The starting design is a 119-residue nanobody, modelled against a helical stretch of heat shock cognate protein from Echinococcus granulosus. A computed assessment of the interface, rather than any experiment, lies behind every structure and binding outcome described here.

Target sequence: MRNSIAIANDKGRLTEEEIEQIVNAAEKFKQADKKQKSRIEARIVLENCIFSIRRKMKEGEMKQKASEEATKDILTMCETTWKWINTDEDATKEDYDLKRTNLETLVSFLVATQNPHS

Starting nanobody: QVQLVESGGGLVQAGGSLRLSCAASGSIFLTVRAGWYRQAPGKQRELVATIRLAGSTNYADSVKGRFTISRDNAKNTVYLQMNSLKPEDTAVYYCRHLIIPGGVVGDYWGQGTQVTVSS

This is the structural model for those sequences.
């Protein structure tokens, strides 16, 4: 009879290769969790960026500084980015960070070029 | 590096139609404004049409009612639908994108596409 129980009960010891495989698998799980956390954090930062911009466009200094045309462009980009967040299944941390950077740059550019001075 | 690729030009009889396309490729992320310009031999380059991010458009008087600019933000592509073409529309057409590639605003031009309208 083949000794499948004896192999499994070979003094209850794992081979060096089996130990190495277990260690490698544990390290892959650790790296995957870290990457997922970073991705989720970047998504939340982008979502908060969108909320902050929308609020500023409704009240305060930015409402007074931005032209009607600039406001439409900024709010359109916020809406497009929000829809992208909720539809793109494969977005990475880098994708979220890039979307945030572009949104912030758009706001700064449009407000700076549309700013009336007294 | 951002590159703009125009297509859709060619030869057409007066009264006909053409649709130009201009796709932005490379590491581009946002087109803030885009437009079409044209230059006939011996003439200065002139504005034809522009479109903003939210869709607001502006047209040269000579093309109002005949040309329509549009954009597809997902493809970073701008279009010019040219109807009721006249021999006077004969020119090289250039697209222009004002783009934010990773936090810096850049101004980019296509290489041009020939449009020829025969009488």
């Amino acid at each position: 009879m083949r000794n499948s129980i004896a192999i499994a009960n070979d003094k209850g010891r794992l081979t060096e290769e089996e130990i190495e495989q277990i260690v490698n698998a544990a390290e892959k799980f650790k790296q995957a969790d870290k990457k997922q956390k970073s991705r989720i954090e970047a998504r939340i930062v982008l979502e908060n960026c969108i909320f902050s911009i929308r609020r500023k466009m409704k009240e305060g200094e930015m409402k007074q500084k931005a032209s009607e045309e600039a406001t439409k462009d900024i709010l359109t980009m916020c809406e497009t980015t929000w829809k992208w967040i909720n539809t793109d299944e494969d977005a990475t941390k880098e994708d979220y960070d890039l979307k945030r950077t572009n949104l912030e740059t758009l706001v700064s550019f449009l407000v700076a070029t549309q700013n009336p001075h007294s | 590096q951002v590159q703009l690729v125009e297509s859709g030009g060619g030869l057409v009889q007066a009264g006909g139609s053409l649709r130009l396309s201009c796709a932005a490729s490379g590491s581009i992320f946002l087109t803030v404004r885009a437009g079409w310009y044209r230059q006939a031999p011996g003439k200065q380059r002139e504005l034809v049409a522009t479109i903003r991010l939210a869709g607001s458009t502006n047209y040269a008087d000579s093309v109002k009612g005949r040309f329509t600019i549009s954009r597809d933000n997902a493809k970073n592509t701008v279009y010019l639908q040219m109807n009721s073409l006249k021999p006077e529309d004969t020119a090289v057409y250039y697209c222009r994108h004002l783009i934010i590639p990773g936090g810096v605003v850049g101004d980019y031009w296509g290489q041009g596409t020939q449009v020829t309208v025969s009488s």

Residues are numbered sequentially along each chain, without an antibody numbering scheme. In CDR1, the binder's L30 lies against target M77 and L106, and its V32 against target L106 and F109. In CDR2, R52 packs on target E69 and D73 and forms a salt bridge with D73, while L53 covers target D73, M77 and L106. Binder A54 meets target K72 and D73, with a backbone hydrogen bond to the latter. In CDR3, I100 rests on target N102, T105 and L106, and binder L98 and V105 both contact target F109.

Each round mutates the current lead, initially this design, and is compared with it.

## Round 1: positions 29 and 104

Q: What happens with F29G in CDR1 and V104A in CDR3?

A: Predicted affinity is about the same, and the starting design remains the lead. Binder position 29 has no stable contact as phenylalanine or glycine, and position 104 only grazes target T105 as valine or alanine. Trimming these side chains apparently removes little that the interface uses.

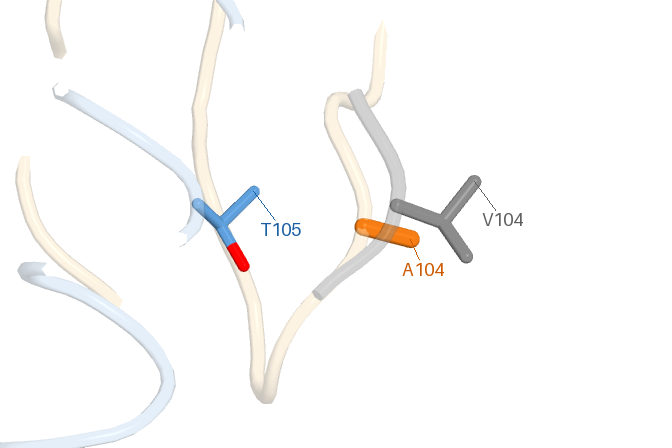
V104A beside target T105, with the old side chain in gray, the new one in orange and the target in blue. Here and below, any dashes link polar atoms that lie close in one sampled model; the text goes by what most predictions agree on, which may be fewer bonds.

## Round 2: positions 54 and 103

Q: How does the binder fare with A54Y in CDR2 and G103H in CDR3?

A: It is predicted to bind far worse, and both mutations are dropped. Binder A54 sits against target K72 and D73, while G103 skims target T101, N102 and T105. The variant has no reliable pose. A ring replacing a small residue so near a helix could cause crowding, but this pair cannot show which mutation is responsible.

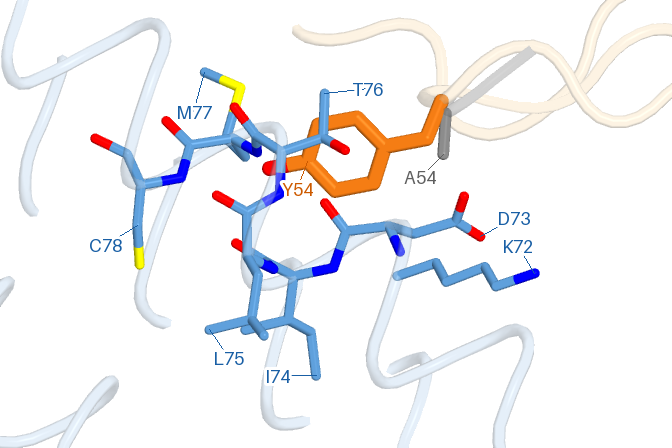
A54Y laid onto the earlier design's pose, near target K72, D73, T76 and M77.

## Round 3: position 105

Q: What does V105A in CDR3 do?

A: It is expected to hurt, so valine stays. Binder V105 packs against the ring of target F109, a contact that alanine does not keep. Binder I100 picks up F109, but V32 loses it, and R52 loses its packing on target D73. Valine's branched side chain probably helps seat this hydrophobic part of the interface.

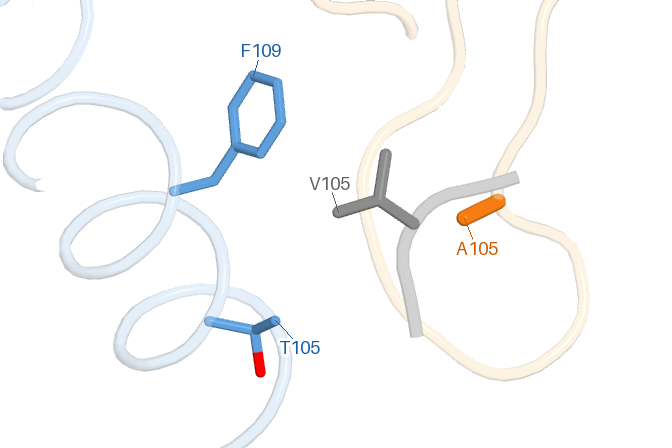
V105A with target T105 and F109.

## Round 4: positions 28 and 31

Q: What follows from I28D and T31I, both in CDR1?

A: Predicted affinity is higher, and this variant becomes the current lead. Binder I28 has no lasting contact, whereas D28 packs on target L98. Position 31 stays out of steady contact either way. Elsewhere, binder L53 gains target T76, and the backbone of binder G102 hydrogen-bonds to target N102. Gains across all three loops suggest a small reseating, though neither mutation can take the credit alone.

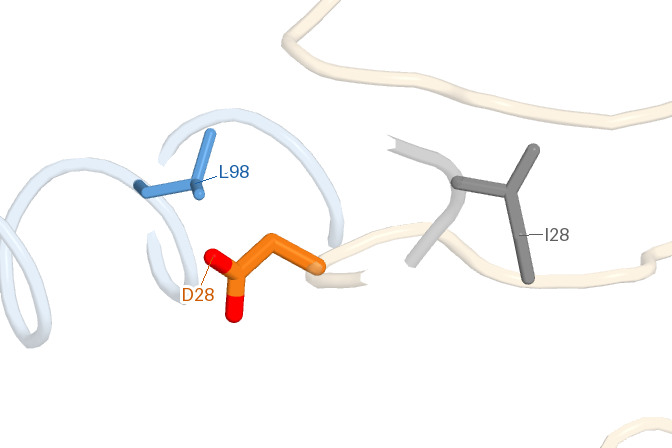
I28D beside target L98, with the old binder laid onto the new pose.

## Round 5: position 100

Q: What is the effect of I100S in CDR3?

A: The mutation is expected to hurt greatly and is discarded. Binder I100 spans target N102, T105 and L106, and with serine the model finds no dependable placement for the binder. A short, polar side chain likely cannot replace the nonpolar surface that isoleucine buries against this helix.

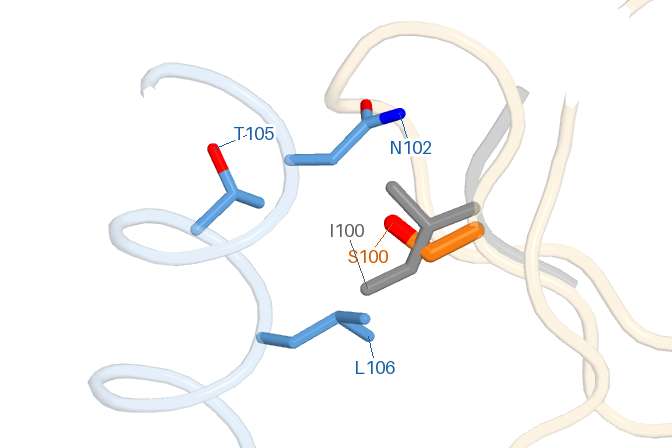
I100S with target N102, T105 and L106.

## Round 6: position 30

Q: How does L30I in CDR1 compare?

A: The variant is predicted to bind better and takes over as the current lead. Binder L30 contacts target M77 and L106, while I30 keeps M77 and exchanges L106 for N102. Binder L53 now reaches target L106, and D28 gains a backbone hydrogen bond to target N102. Leucine and isoleucine have the same size but branch differently, so shape probably lets the neighbouring residues settle more closely.

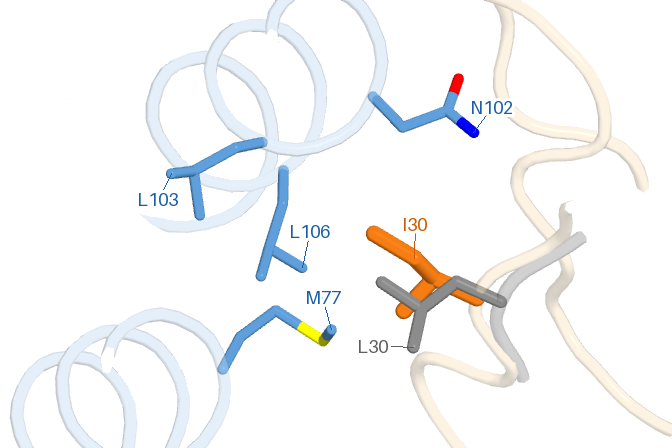
L30I among target M77, N102, L103 and L106.

## Round 7: position 53

Q: What comes of L53N in CDR2?

A: Predicted affinity is much lower, and leucine is retained. Binder L53 lies across target D73, T76, M77 and L106, but N53 holds only M77. Asparagine resembles leucine in outline, yet its amide needs hydrogen-bond partners. It is probably a poor match for a spot that buries nonpolar surface.

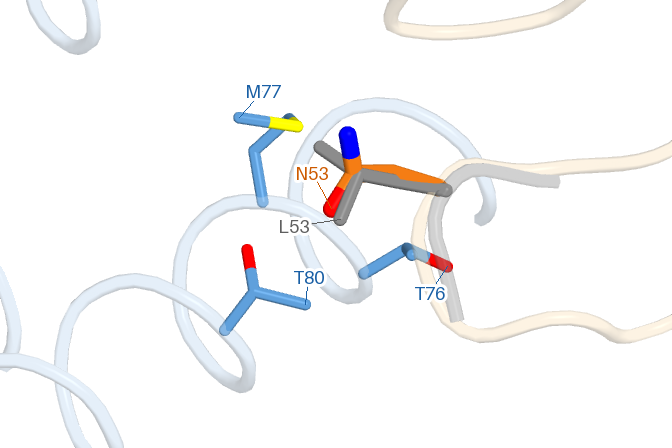
L53N near target T76, M77 and T80, with the old binder laid onto the new pose.

## Round 8: position 103

Q: What does G103A in CDR3 do to the prediction?

A: Expected binding is essentially unchanged, so the lead keeps glycine. In the current lead, binder G103 makes backbone hydrogen bonds to target N102 and T105. A103 merely brushes target T101 and T105, but binder G102 gains a backbone hydrogen bond to T105, which may compensate.

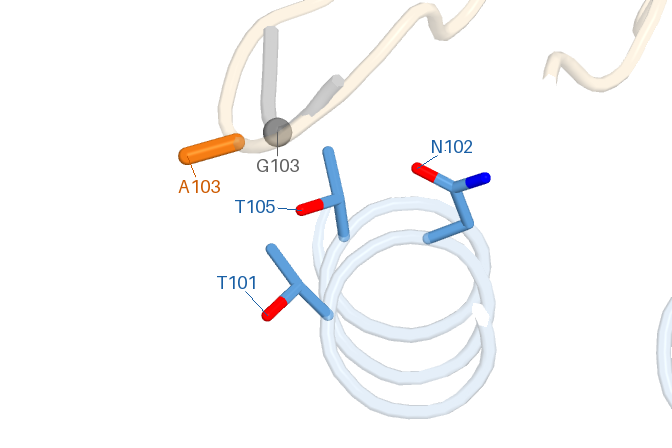
G103A with target T101, N102 and T105.

## Round 9: positions 32 and 100

Q: How do V32L in CDR1 and I100L in CDR3 perform together?

A: The pair is predicted to bind worse and is not kept. Binder L32 contacts target L106 and F109 just as valine does. L100 retains target N102 and T105 but loses L106. Binder L53 also loses target T76 and L106, and D28 its hydrogen bond to N102. Both swaps preserve hydrophobicity, so shape is the likely problem, though their effects cannot be separated.

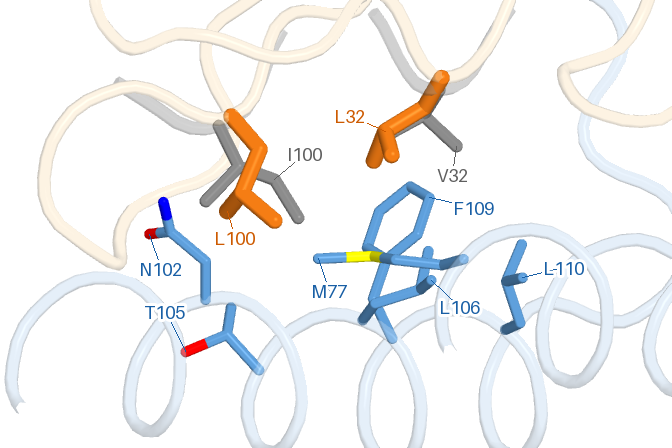
I100L and V32L near target N102, T105, L106 and F109.

## Round 10: positions 30 and 32

Q: What happens with I30M and V32G in CDR1?

A: Predicted affinity falls sharply, and the current lead stands. Binder M30 keeps target M77 and N102 and extends to K99 and L103. G32, however, gives up valine's packing on target L106 and F109. Binder L53 loses L106 too, and D28 loses its hydrogen bond to N102. An unfilled space over L106 is a plausible cause, but methionine may also contribute despite its wider reach.

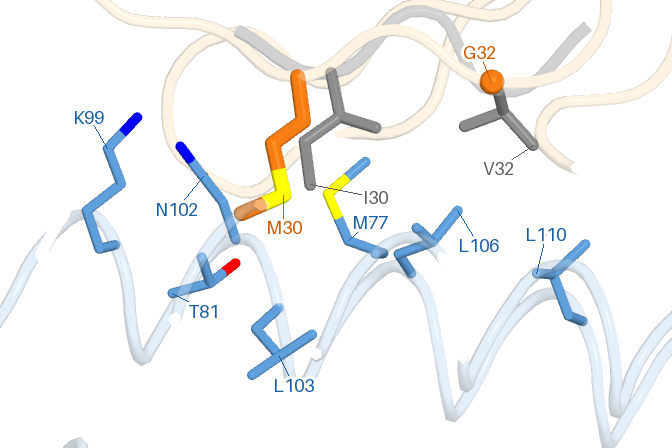
I30M and V32G with target M77, K99, N102, L103 and L106.

## Round 11: position 30

Q: What is the result of I30P in CDR1?

A: Proline is expected to hurt, so isoleucine remains. Binder P30 keeps target M77 but loses N102. Binder D28 loses both its packing on target L98 and its hydrogen bond to N102, and V32 leaves target F109. Losses on either side suggest that proline's constrained backbone shifts the loop.

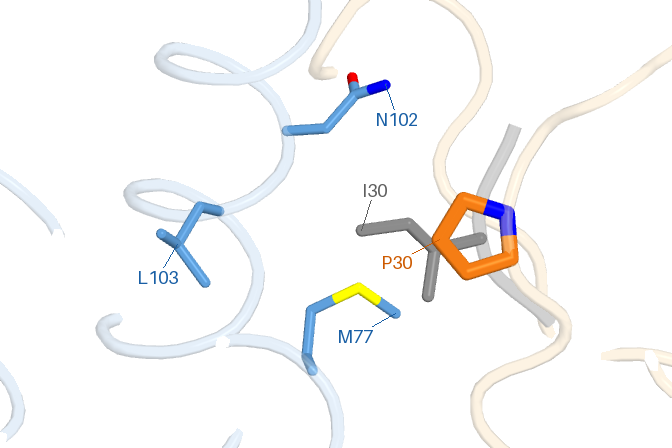
P30 replacing I30 (I30P) near target M77, N102 and L103.

## Round 12: position 98

Q: What does L98F in the binder's CDR3 do?

A: The variant is predicted to bind about as well, and the lead is unchanged. Binder L98 packs on target F109, while F98 makes no persistent contact. Two nearby aromatic rings do not necessarily stack, and the leucine's contact seems dispensable here.

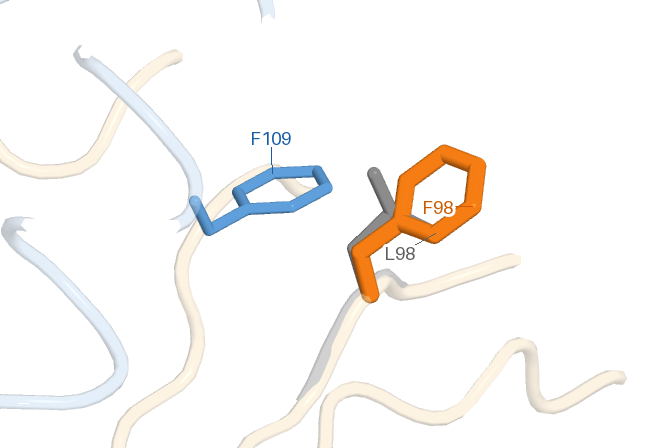
Binder L98F beside target F109.

## Round 13: position 56

Q: How does S56G in CDR2 turn out?

A: It is expected neither to help nor to hurt, and serine stays. Binder S56 only just reaches target E69, and glycine has no steady contact. The hydroxyl probably contributes little at this edge of the site.

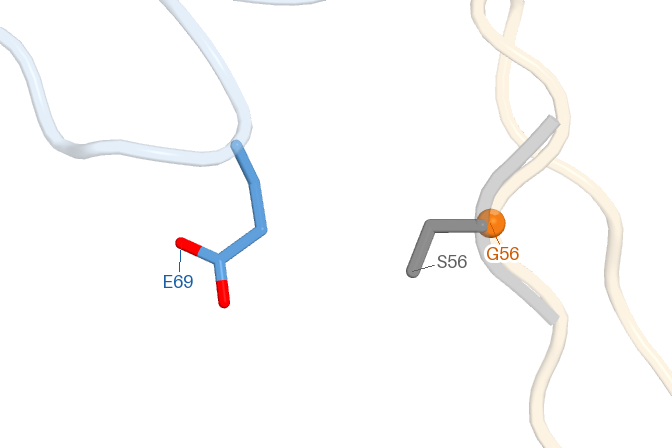
S56G near target E69.

## Round 14: position 101

Q: What is the effect of P101A in CDR3?

A: The mutation is expected to help, and it joins the current lead. Binder position 101 touches target N102 only lightly with either residue, and V32 loses its packing on target F109. These contacts do not explain the gain. Removing proline may let the backbone beside binder I100 relax, but that is conjecture.

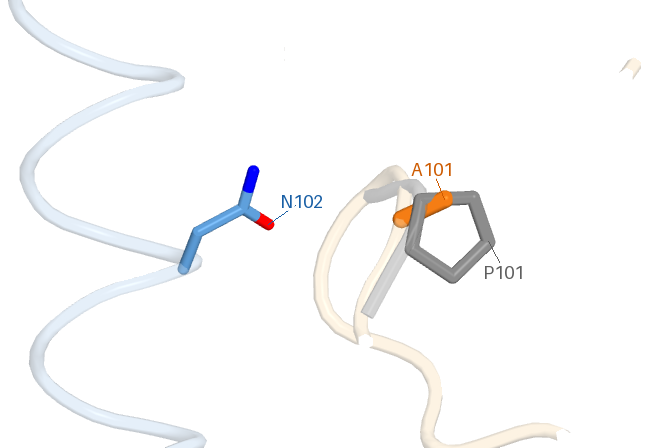
P101A beside target N102.

## Round 15: position 50

Q: What follows from T50E in CDR2?

A: Predicted affinity holds roughly level, and the mutation is not carried forward. Neither threonine nor glutamate at binder position 50 contacts the target consistently, so the added charge appears to find no partner.

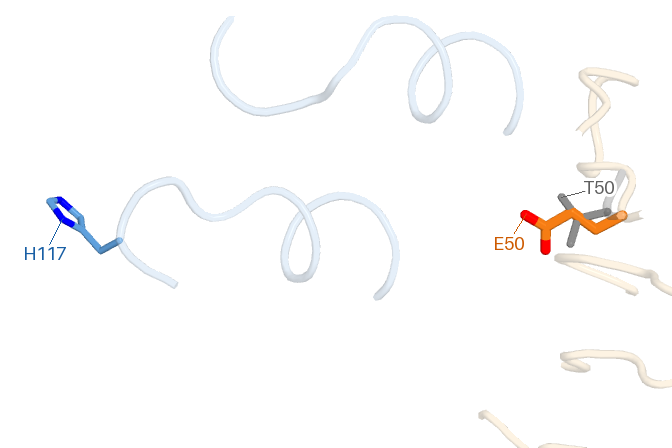
T50E with target H117.

## Round 16: position 98

Q: How does L98F fare in the binder now that it carries A101?

A: Again it is predicted to bind about the same, and leucine is kept. Binder F98 still lacks leucine's contact with target F109. This time binder V32 gains target F109 and L110, while G102 loses its backbone hydrogen bond to target N102. These shifts may offset one another.

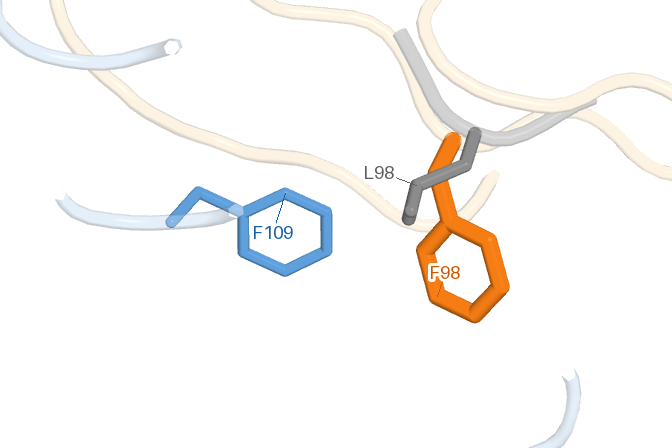
Binder L98F and target F109.

## Round 17: positions 53 and 103

Q: What do L53I in CDR2 and G103N in CDR3 do together?

A: Predicted affinity changes little, so neither is adopted. Binder I53 keeps target D73, T76 and L106 but loses M77. N103 replaces glycine's backbone hydrogen bonds with light touches on target T101 and T105, while binder I30 gains target L106. Binder D28 loses its hydrogen bond to N102, but leaves the like-charged target D95 and forms a salt bridge with target K99. Even that favorable charge pairing brings no net gain amid the other changes.

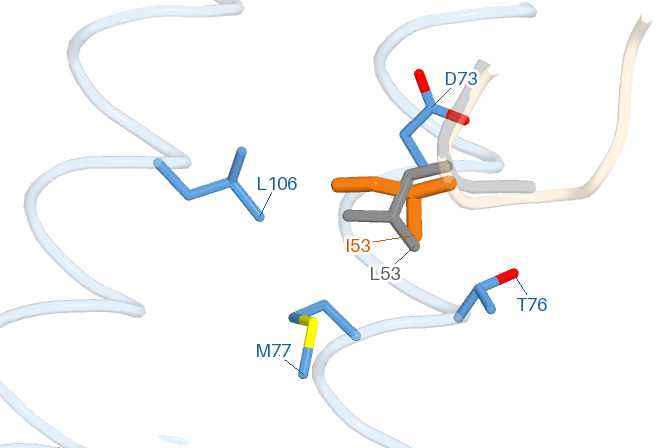
L53I with target D73, T76, M77 and L106.

## Round 18: position 102

Q: What happens with G102K in the binder's CDR3?

A: Expected binding stays about where it is, and the lead retains glycine. Both residues hydrogen-bond to target N102 through the backbone. That interaction needs no particular side chain, which probably explains why lysine is accepted without adding anything.

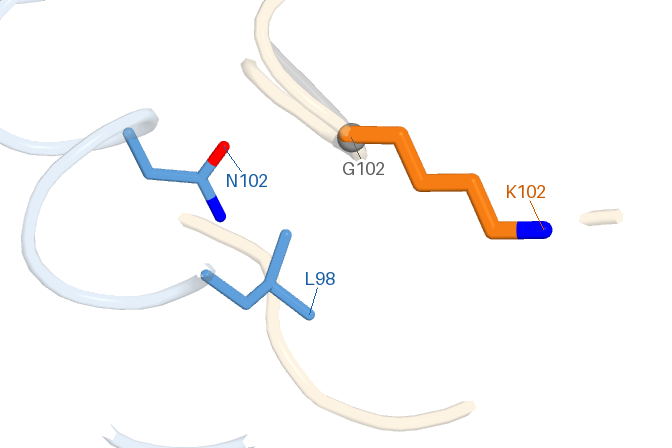
Binder G102K near target L98 and N102.

## Round 19: position 53

Q: What does L53V in CDR2 do?

A: The variant is predicted to bind comparably, and leucine stays. Binder V53 keeps target D73 and T76 but loses M77 and L106, while V32 regains target F109. Alongside the asparagine and isoleucine variants, this suggests that nonpolar character matters more than exact length here.

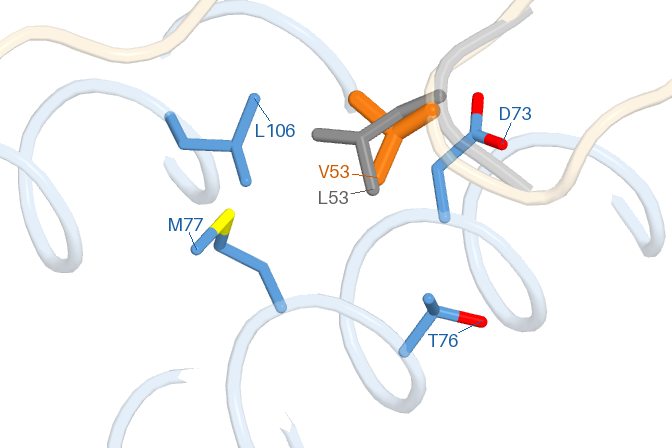
L53V with target D73, T76, M77 and L106.

## What the predictions favor

The best design overall is the lead from round 14, carrying I28D, L30I, T31I and P101A. Its modelled interface is confident, and its predicted affinity is much higher than that of the starting design.

Final nanobody: QVQLVESGGGLVQAGGSLRLSCAASGSDFIIVRAGWYRQAPGKQRELVATIRLAGSTNYADSVKGRFTISRDNAKNTVYLQMNSLKPEDTAVYYCRHLIIAGGVVGDYWGQGTQVTVSS

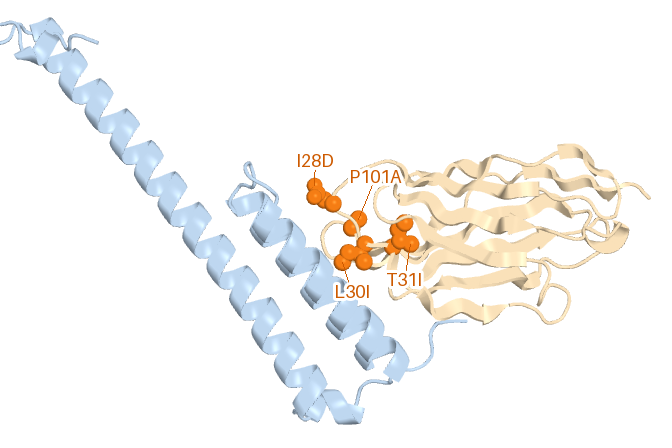
The final complex, with the target in pale blue, the binder in pale orange and the side chains that differ from the start as orange spheres.

The predictions favor branched, nonpolar side chains over the target's M77, L106 and F109 and their helical neighbours. On the binder, that means isoleucine at 30 and 100, valine at 105, and leucine at 53, where valine or isoleucine also appears acceptable. Valine at 32 is the best-supported choice, although its replacements come only in pairs.

Around this core, the favored design places binder R52 and A54 against target D73, D28 against target L98 and N102, and the CDR3 backbone against target N102 and T105. R52 is never varied, and D28 arrives together with I31, so their individual worth is uncertain. Alanine is favored over proline at binder 101, while the changes tried at binder 29, 50, 56, 98, 102 and 104 make little predicted difference.

The predictions argue against small or polar replacements in the core, such as serine at binder 100, asparagine at 53 or alanine at 105, and against proline at 30. Paired results also advise caution with glycine at 32, leucine at both 32 and 100, and bulky rings at both 54 and 103.